# Antibody Fv substitutions against a death-on-curing family toxin

The target was a type II toxin-antitoxin system death-on-curing family toxin from Paracoccaceae.

Target sequence: MILPDAATLRIFHDAQLKRFGGAPGLRDPGLLEAAVGRVHSALAYVEMDAVEAAAMLCHAVLKNHAFVDGNKRTAYGALVMVLAGNGLRLKAGDMEIADMILTAAGSQDGHDVIADWLRPRVDAR

Starting Fv, each chain numbered sequentially: VH: EVQLVESGGGLVQPGGSLRLSCAASEFRIYIYIMSWVRQAPGKGLEWVSVIGSKDSTRYADSVKGRFTISRDSSKNTLYLQMNSLRAEDTAVYYCARFRLFKGFDYWGQGTLVTVSS VL: DIQMTQPPSPLFASVGDRVTITCRASQSILDLLAWYQQKPGKAPKLLIYKASNLQSGVPSRFSGSGSETEFTLTISSLQPDDFATYYCQQQYNGKYTFGQGTKVEIK

All structures and binding outcomes here were computed, and none was measured.

## Heavy-chain Y32Q

In the first baseline, the starting Fv, heavy-chain Y32 in CDR-H1 lay against target R119. With Y32Q, predicted binding suffered badly. No reliable pose emerged. An aromatic ring suits arginine's flat, charged end, and glutamine probably could not replace it.

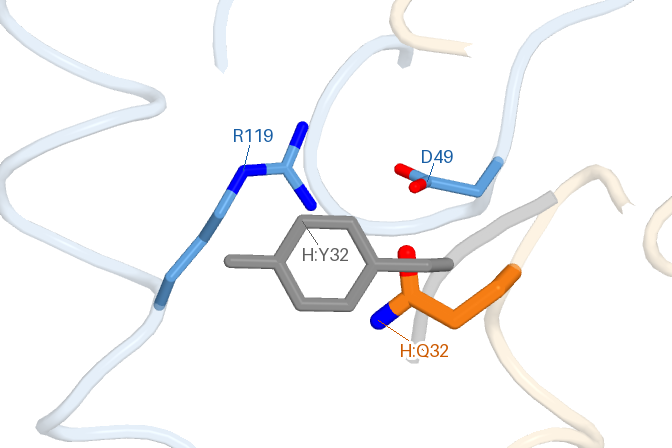
Heavy-chain Y32Q near target D49 and R119, with the old side chain gray, the new one orange and target residues blue. Only one of the repeated predictions is pictured each time, with dashes for its possible hydrogen bonds; the text counts only contacts that most of the models share.

## Heavy-chain Y32A/I33L

This trial changed heavy-chain Y32, the partner of target R119, and I33, which rested on target loop residues E47, M48 and D49. Against the baseline, the variant's predicted binding was judged far worse. It could not be placed with confidence. Losing the ring again might explain that, but I33L was never tried alone.

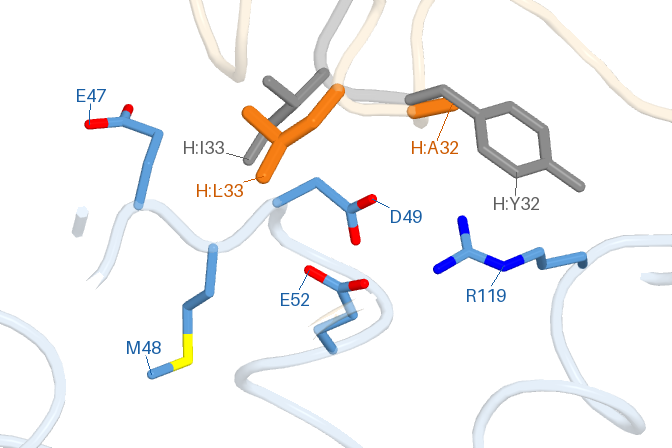
Heavy-chain Y32A/I33L with target E47, M48, D49, E52 and R119.

## Heavy-chain I31F

Heavy-chain I31 in CDR-H1 nestled against target L88, R119 and V122, and its backbone hydrogen-bonded to R119. The outcome of I31F was a large loss of predicted binding. The pose became uncertain. Phenylalanine kept the hydrophobic character, so its bulk or shape was the likelier problem.

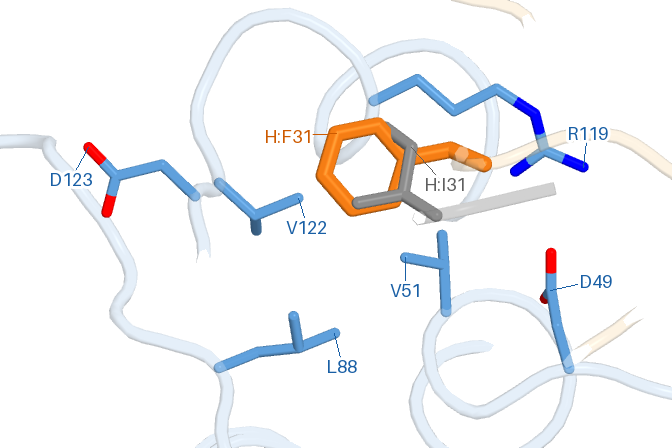
Heavy-chain I31F with target D49, V51, L88, R119, V122 and D123.

## Heavy-chain K54A

Heavy-chain K54 in CDR-H2 only grazed target I2, G85 and N86. With K54A, predicted binding was essentially unaffected, and the baseline stayed. Alanine made no lasting contact, suggesting that the lysine had contributed little.

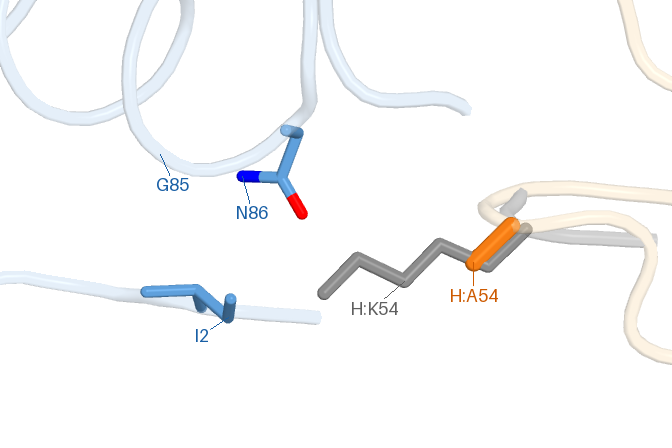
Heavy-chain K54A with target I2, G85 and N86.

## Heavy-chain L100Y

Heavy-chain L100 in CDR-H3 touched target V46, M48 and E52, with a backbone hydrogen bond to E52. The L100Y variant was judged worse than the baseline in predicted binding. Tyrosine kept that bond and the V46 and M48 contacts, and heavy-chain R58 and F101 gained contacts. However, light-chain L30, L32 and Y92 all lost target Y45. The larger ring may have shifted the Fv away from that residue.

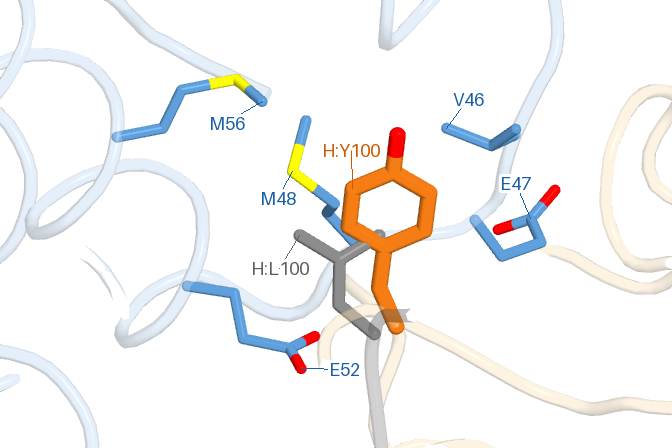
Heavy-chain L100Y with target V46, E47, M48, E52 and M56.

## Heavy-chain I31R

Arginine replaced heavy-chain I31, which lay against target L88, R119 and V122. The result was a steep drop in predicted binding. No dependable pose was found. A long, positive side chain probably fitted poorly in a partly hydrophobic site beside target R119.

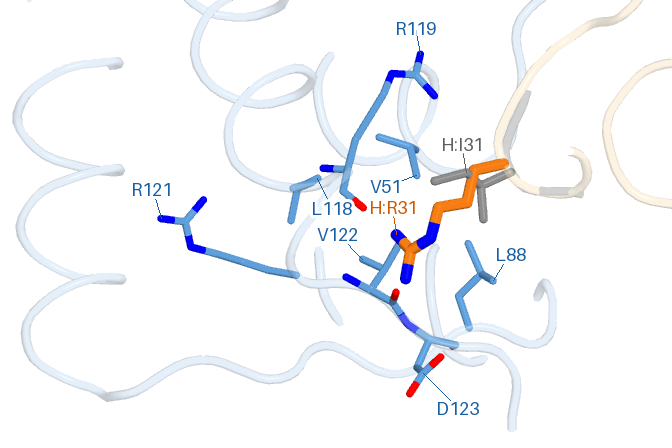
Heavy-chain I31R, overlaid on the baseline pose, with target V51, L88, L118, R119, R121, V122 and D123.

## Light-chain G94A

Light-chain G94 in CDR-L3 brushed target Y45 and E47. With G94A, predicted binding suffered heavily. Alanine formed a backbone-to-backbone hydrogen bond with Y45, but light-chain L30, L32 and Y92 lost their packing on that residue. One new bond apparently could not make up for this.

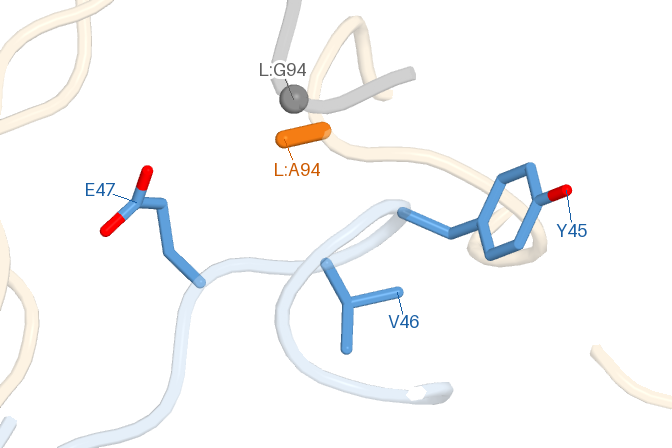
Light-chain G94A with target Y45, V46 and E47.

## Heavy-chain S53K and light-chain L30V

Heavy-chain S53 in CDR-H2 hydrogen-bonded to the backbone of target A50, while light-chain L30 in CDR-L1 leaned on target Y45. The variant's predicted binding was judged far below the baseline's. Its placement was unreliable. Lysine may have been too long to replace serine's close bond, or valine too short to reach Y45; the trial could not separate them.

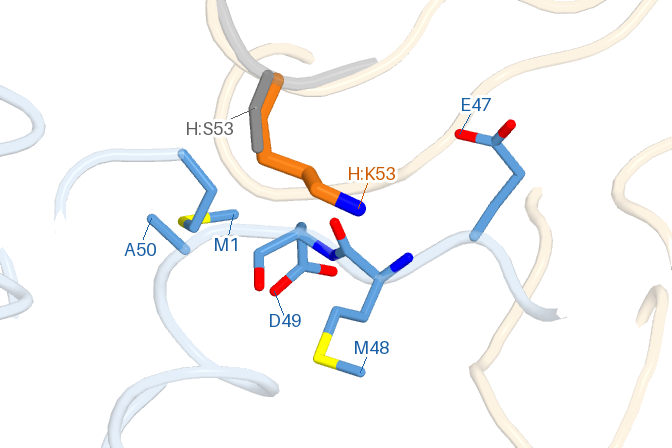
Heavy-chain S53K, overlaid on the baseline pose, with target M1, E47, M48, D49 and A50.

## Heavy-chain R58Y

Heavy-chain R58 in CDR-H2 formed a salt bridge with target E47. The outcome of R58Y was a loss of predicted binding. Tyrosine still touched E47 but offered no opposite charge, which the glutamate seemed to prefer here.

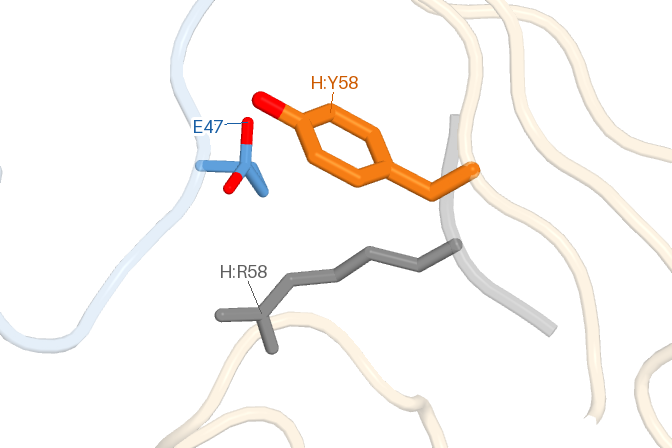
Heavy-chain R58Y with target E47.

## Light-chain G94K

This trial returned to light-chain G94 and its faint contact with target Y45 and E47. With G94K, predicted binding improved, and the variant became the baseline. Lysine hydrogen-bonded to the backbone of target L43 and lay along Y45, V46 and E47. Unlike alanine, it was long enough to reach L43 and left the other Y45 contacts intact, which probably explained the gain.

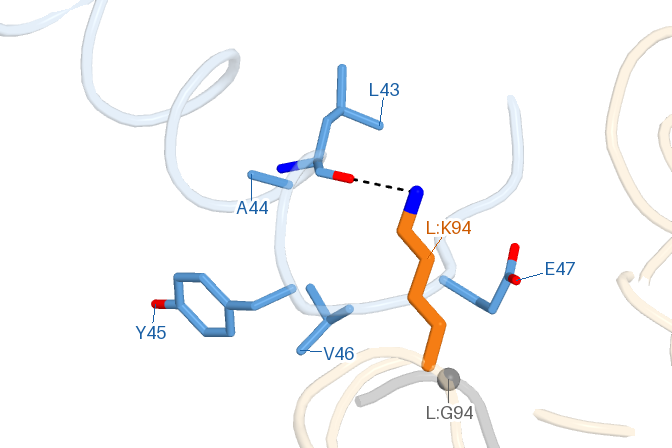
Light-chain G94K with target L43, A44, Y45, V46 and E47.

## Heavy-chain R28L/F98Y

Heavy-chain R28 in CDR-H1 hydrogen-bonded to the backbones of target R119 and V122 and formed a salt bridge with D123. Heavy-chain F98 in CDR-H3 rested on target E47. The variant's predicted binding was judged about equivalent, so the baseline stayed. Tyrosine kept the E47 contact, while leucine merely skimmed V122. Either arginine's bonds mattered little or F98Y offset their loss.

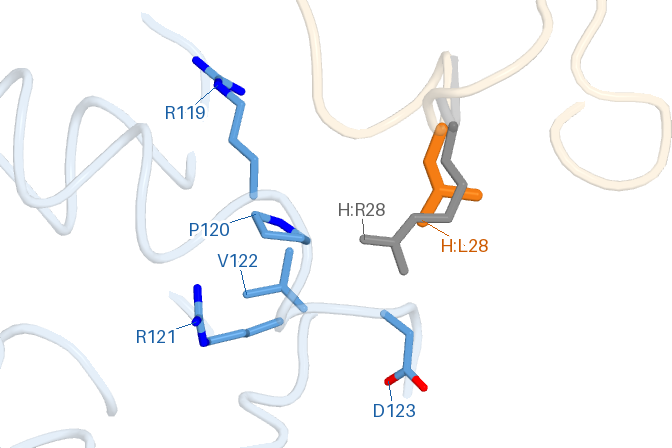
Heavy-chain R28L with target R119, P120, R121, V122 and D123.

## Heavy-chain L100A and light-chain Y96W

Heavy-chain L100 touched target V46, M48 and E52, and light-chain Y96 in CDR-L3 touched target E47. The outcome was a gain in predicted binding, and both substitutions entered the baseline. Alanine gave up V46 but kept M48, E52 and the backbone bond to E52, while tryptophan stayed on E47. Heavy-chain R99 gained a salt bridge with E52, although light-chain K94 lost V46 and E47. A smaller residue may have let CDR-H3 settle closer, consistent with L100Y, but neither substitution was tested alone.

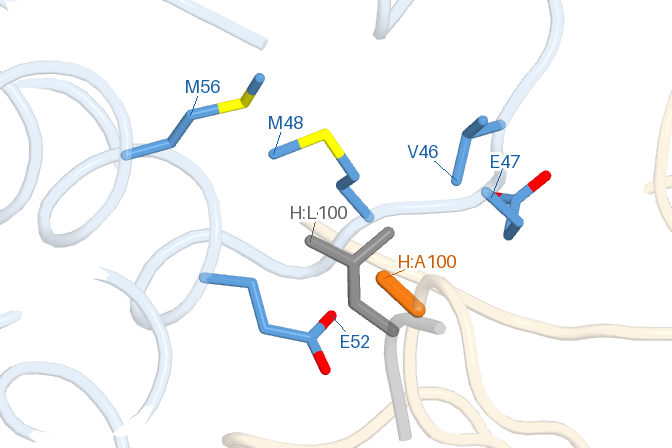
Heavy-chain L100A with target V46, E47, M48, E52 and M56.

## Heavy-chain I31V/R99Y

Heavy-chain I31 now touched target R119 and bonded to it through the backbone. Heavy-chain R99 in CDR-H3 formed salt bridges with target E52 and D116, close to the positive R119. With I31V/R99Y, predicted binding suffered. Valine kept the backbone bond and touched target V51, L88 and V122; tyrosine hydrogen-bonded to D116 and lay against R119. Both salt bridges disappeared, as did the heavy-chain R28–R119 and A100–E52 bonds and light-chain K94's packing on Y45. Losing the charge was a plausible cause, though I31V may have contributed.

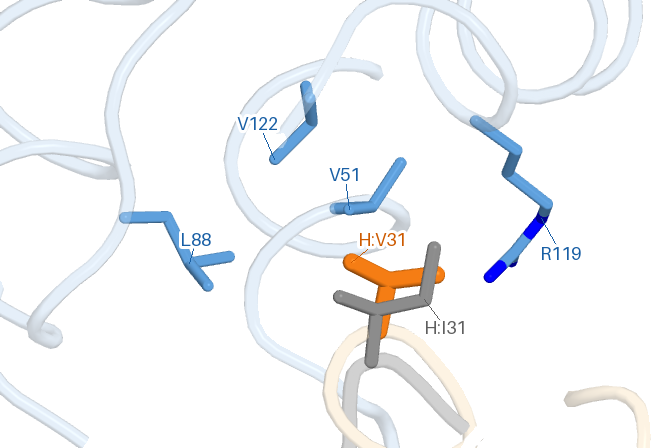
Heavy-chain I31V with target V51, L88, R119 and V122.

## Heavy-chain K54T and light-chain K94Y

Heavy-chain K54 skimmed target I2, G85 and N86, while light-chain K94 bonded to target L43's backbone and rested on Y45. The variant's predicted binding was judged far worse than the baseline's. Threonine grazed N86. Tyrosine bonded to the L43 and V46 backbones and touched Y45, V46 and E47, while heavy-chain F98 lost E47. These contacts did not explain so large a drop. Since K54A had been neutral, losing lysine's charge or flexibility at light-chain 94 was the likelier, though unproven, cause.

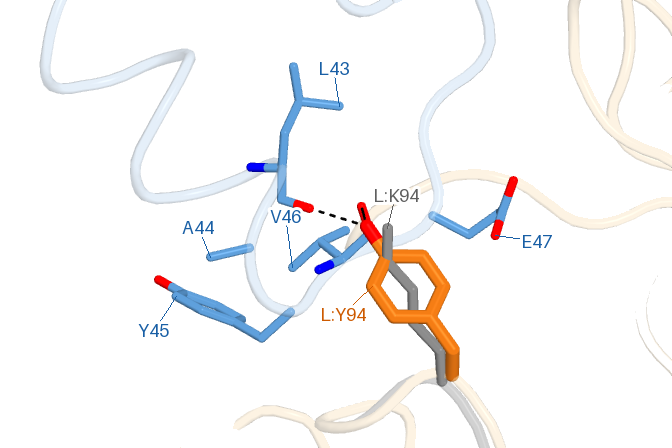
Light-chain K94Y with target L43, A44, Y45, V46 and E47.

## Heavy-chain I31K/K54Q

Heavy-chain I31 lay against target R119, and heavy-chain K54 had only marginal contact with target I2, G85 and N86. The outcome of I31K/K54Q was a loss of predicted binding. Glutamine remained peripheral. Lysine touched V122 and bonded to the R119 and V122 backbones, while heavy-chain R28 lost those same bonds and its D123 salt bridge. Lysine seemed to displace its neighbor, but given R28L/F98Y, a poor fit at position 31 may have mattered more.

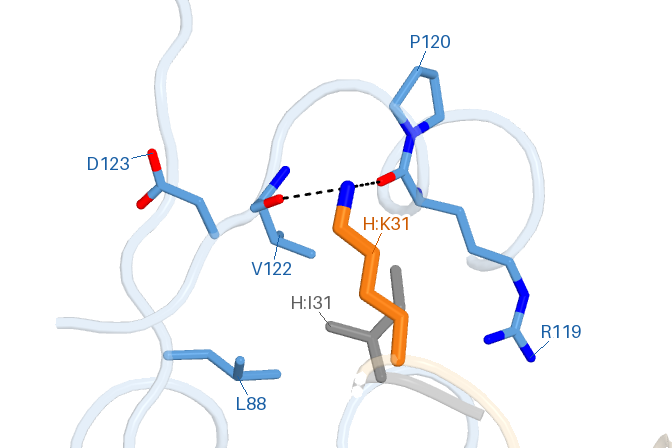
Heavy-chain I31K with target L88, R119, P120, V122 and D123.

## Final design

The best design carried heavy-chain L100A and light-chain G94K/Y96W. It had a confidently modelled interface and was predicted to bind far better than the starting Fv.

Final sequence: VH: EVQLVESGGGLVQPGGSLRLSCAASEFRIYIYIMSWVRQAPGKGLEWVSVIGSKDSTRYADSVKGRFTISRDSSKNTLYLQMNSLRAEDTAVYYCARFRAFKGFDYWGQGTLVTVSS VL: DIQMTQPPSPLFASVGDRVTITCRASQSILDLLAWYQQKPGKAPKLLIYKASNLQSGVPSRFSGSGSETEFTLTISSLQPDDFATYYCQQQYNKKWTFGQGTKVEIK

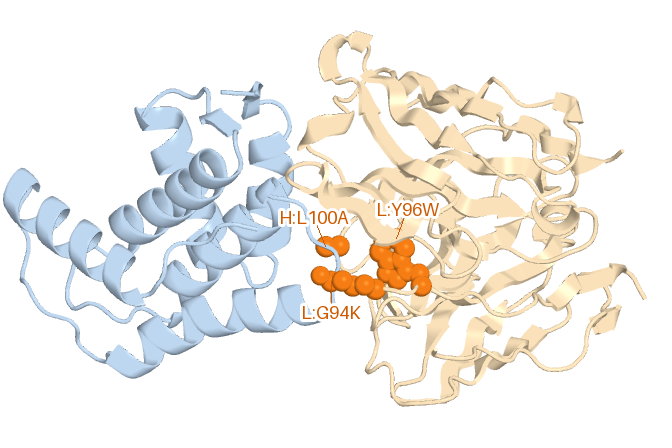
The final complex, with the target pale blue, the binder pale orange and side chains differing from the start as orange spheres.

## What the predictions favored

Around target R119, the predictions favored an aromatic ring at heavy-chain 32 and isoleucine at 31, where bulky or positive replacements fared poorly. Target E47 favored arginine at heavy-chain 58. Arginine at heavy-chain 99 also appeared to suit target E52 and D116, though it was never changed alone.

At target L43 and Y45, lysine was preferred at light-chain 94 over glycine, alanine and probably tyrosine. Alanine at heavy-chain 100 was favored together with tryptophan at light-chain 96. Heavy-chain 54 tolerated alanine, and heavy-chain 28 tolerated leucine alongside F98Y.

The predictions argued against a large ring at heavy-chain 100, against trading salt bridges to the E47–E52 stretch for neutral contacts, and against substitutions that pulled the light chain off target Y45.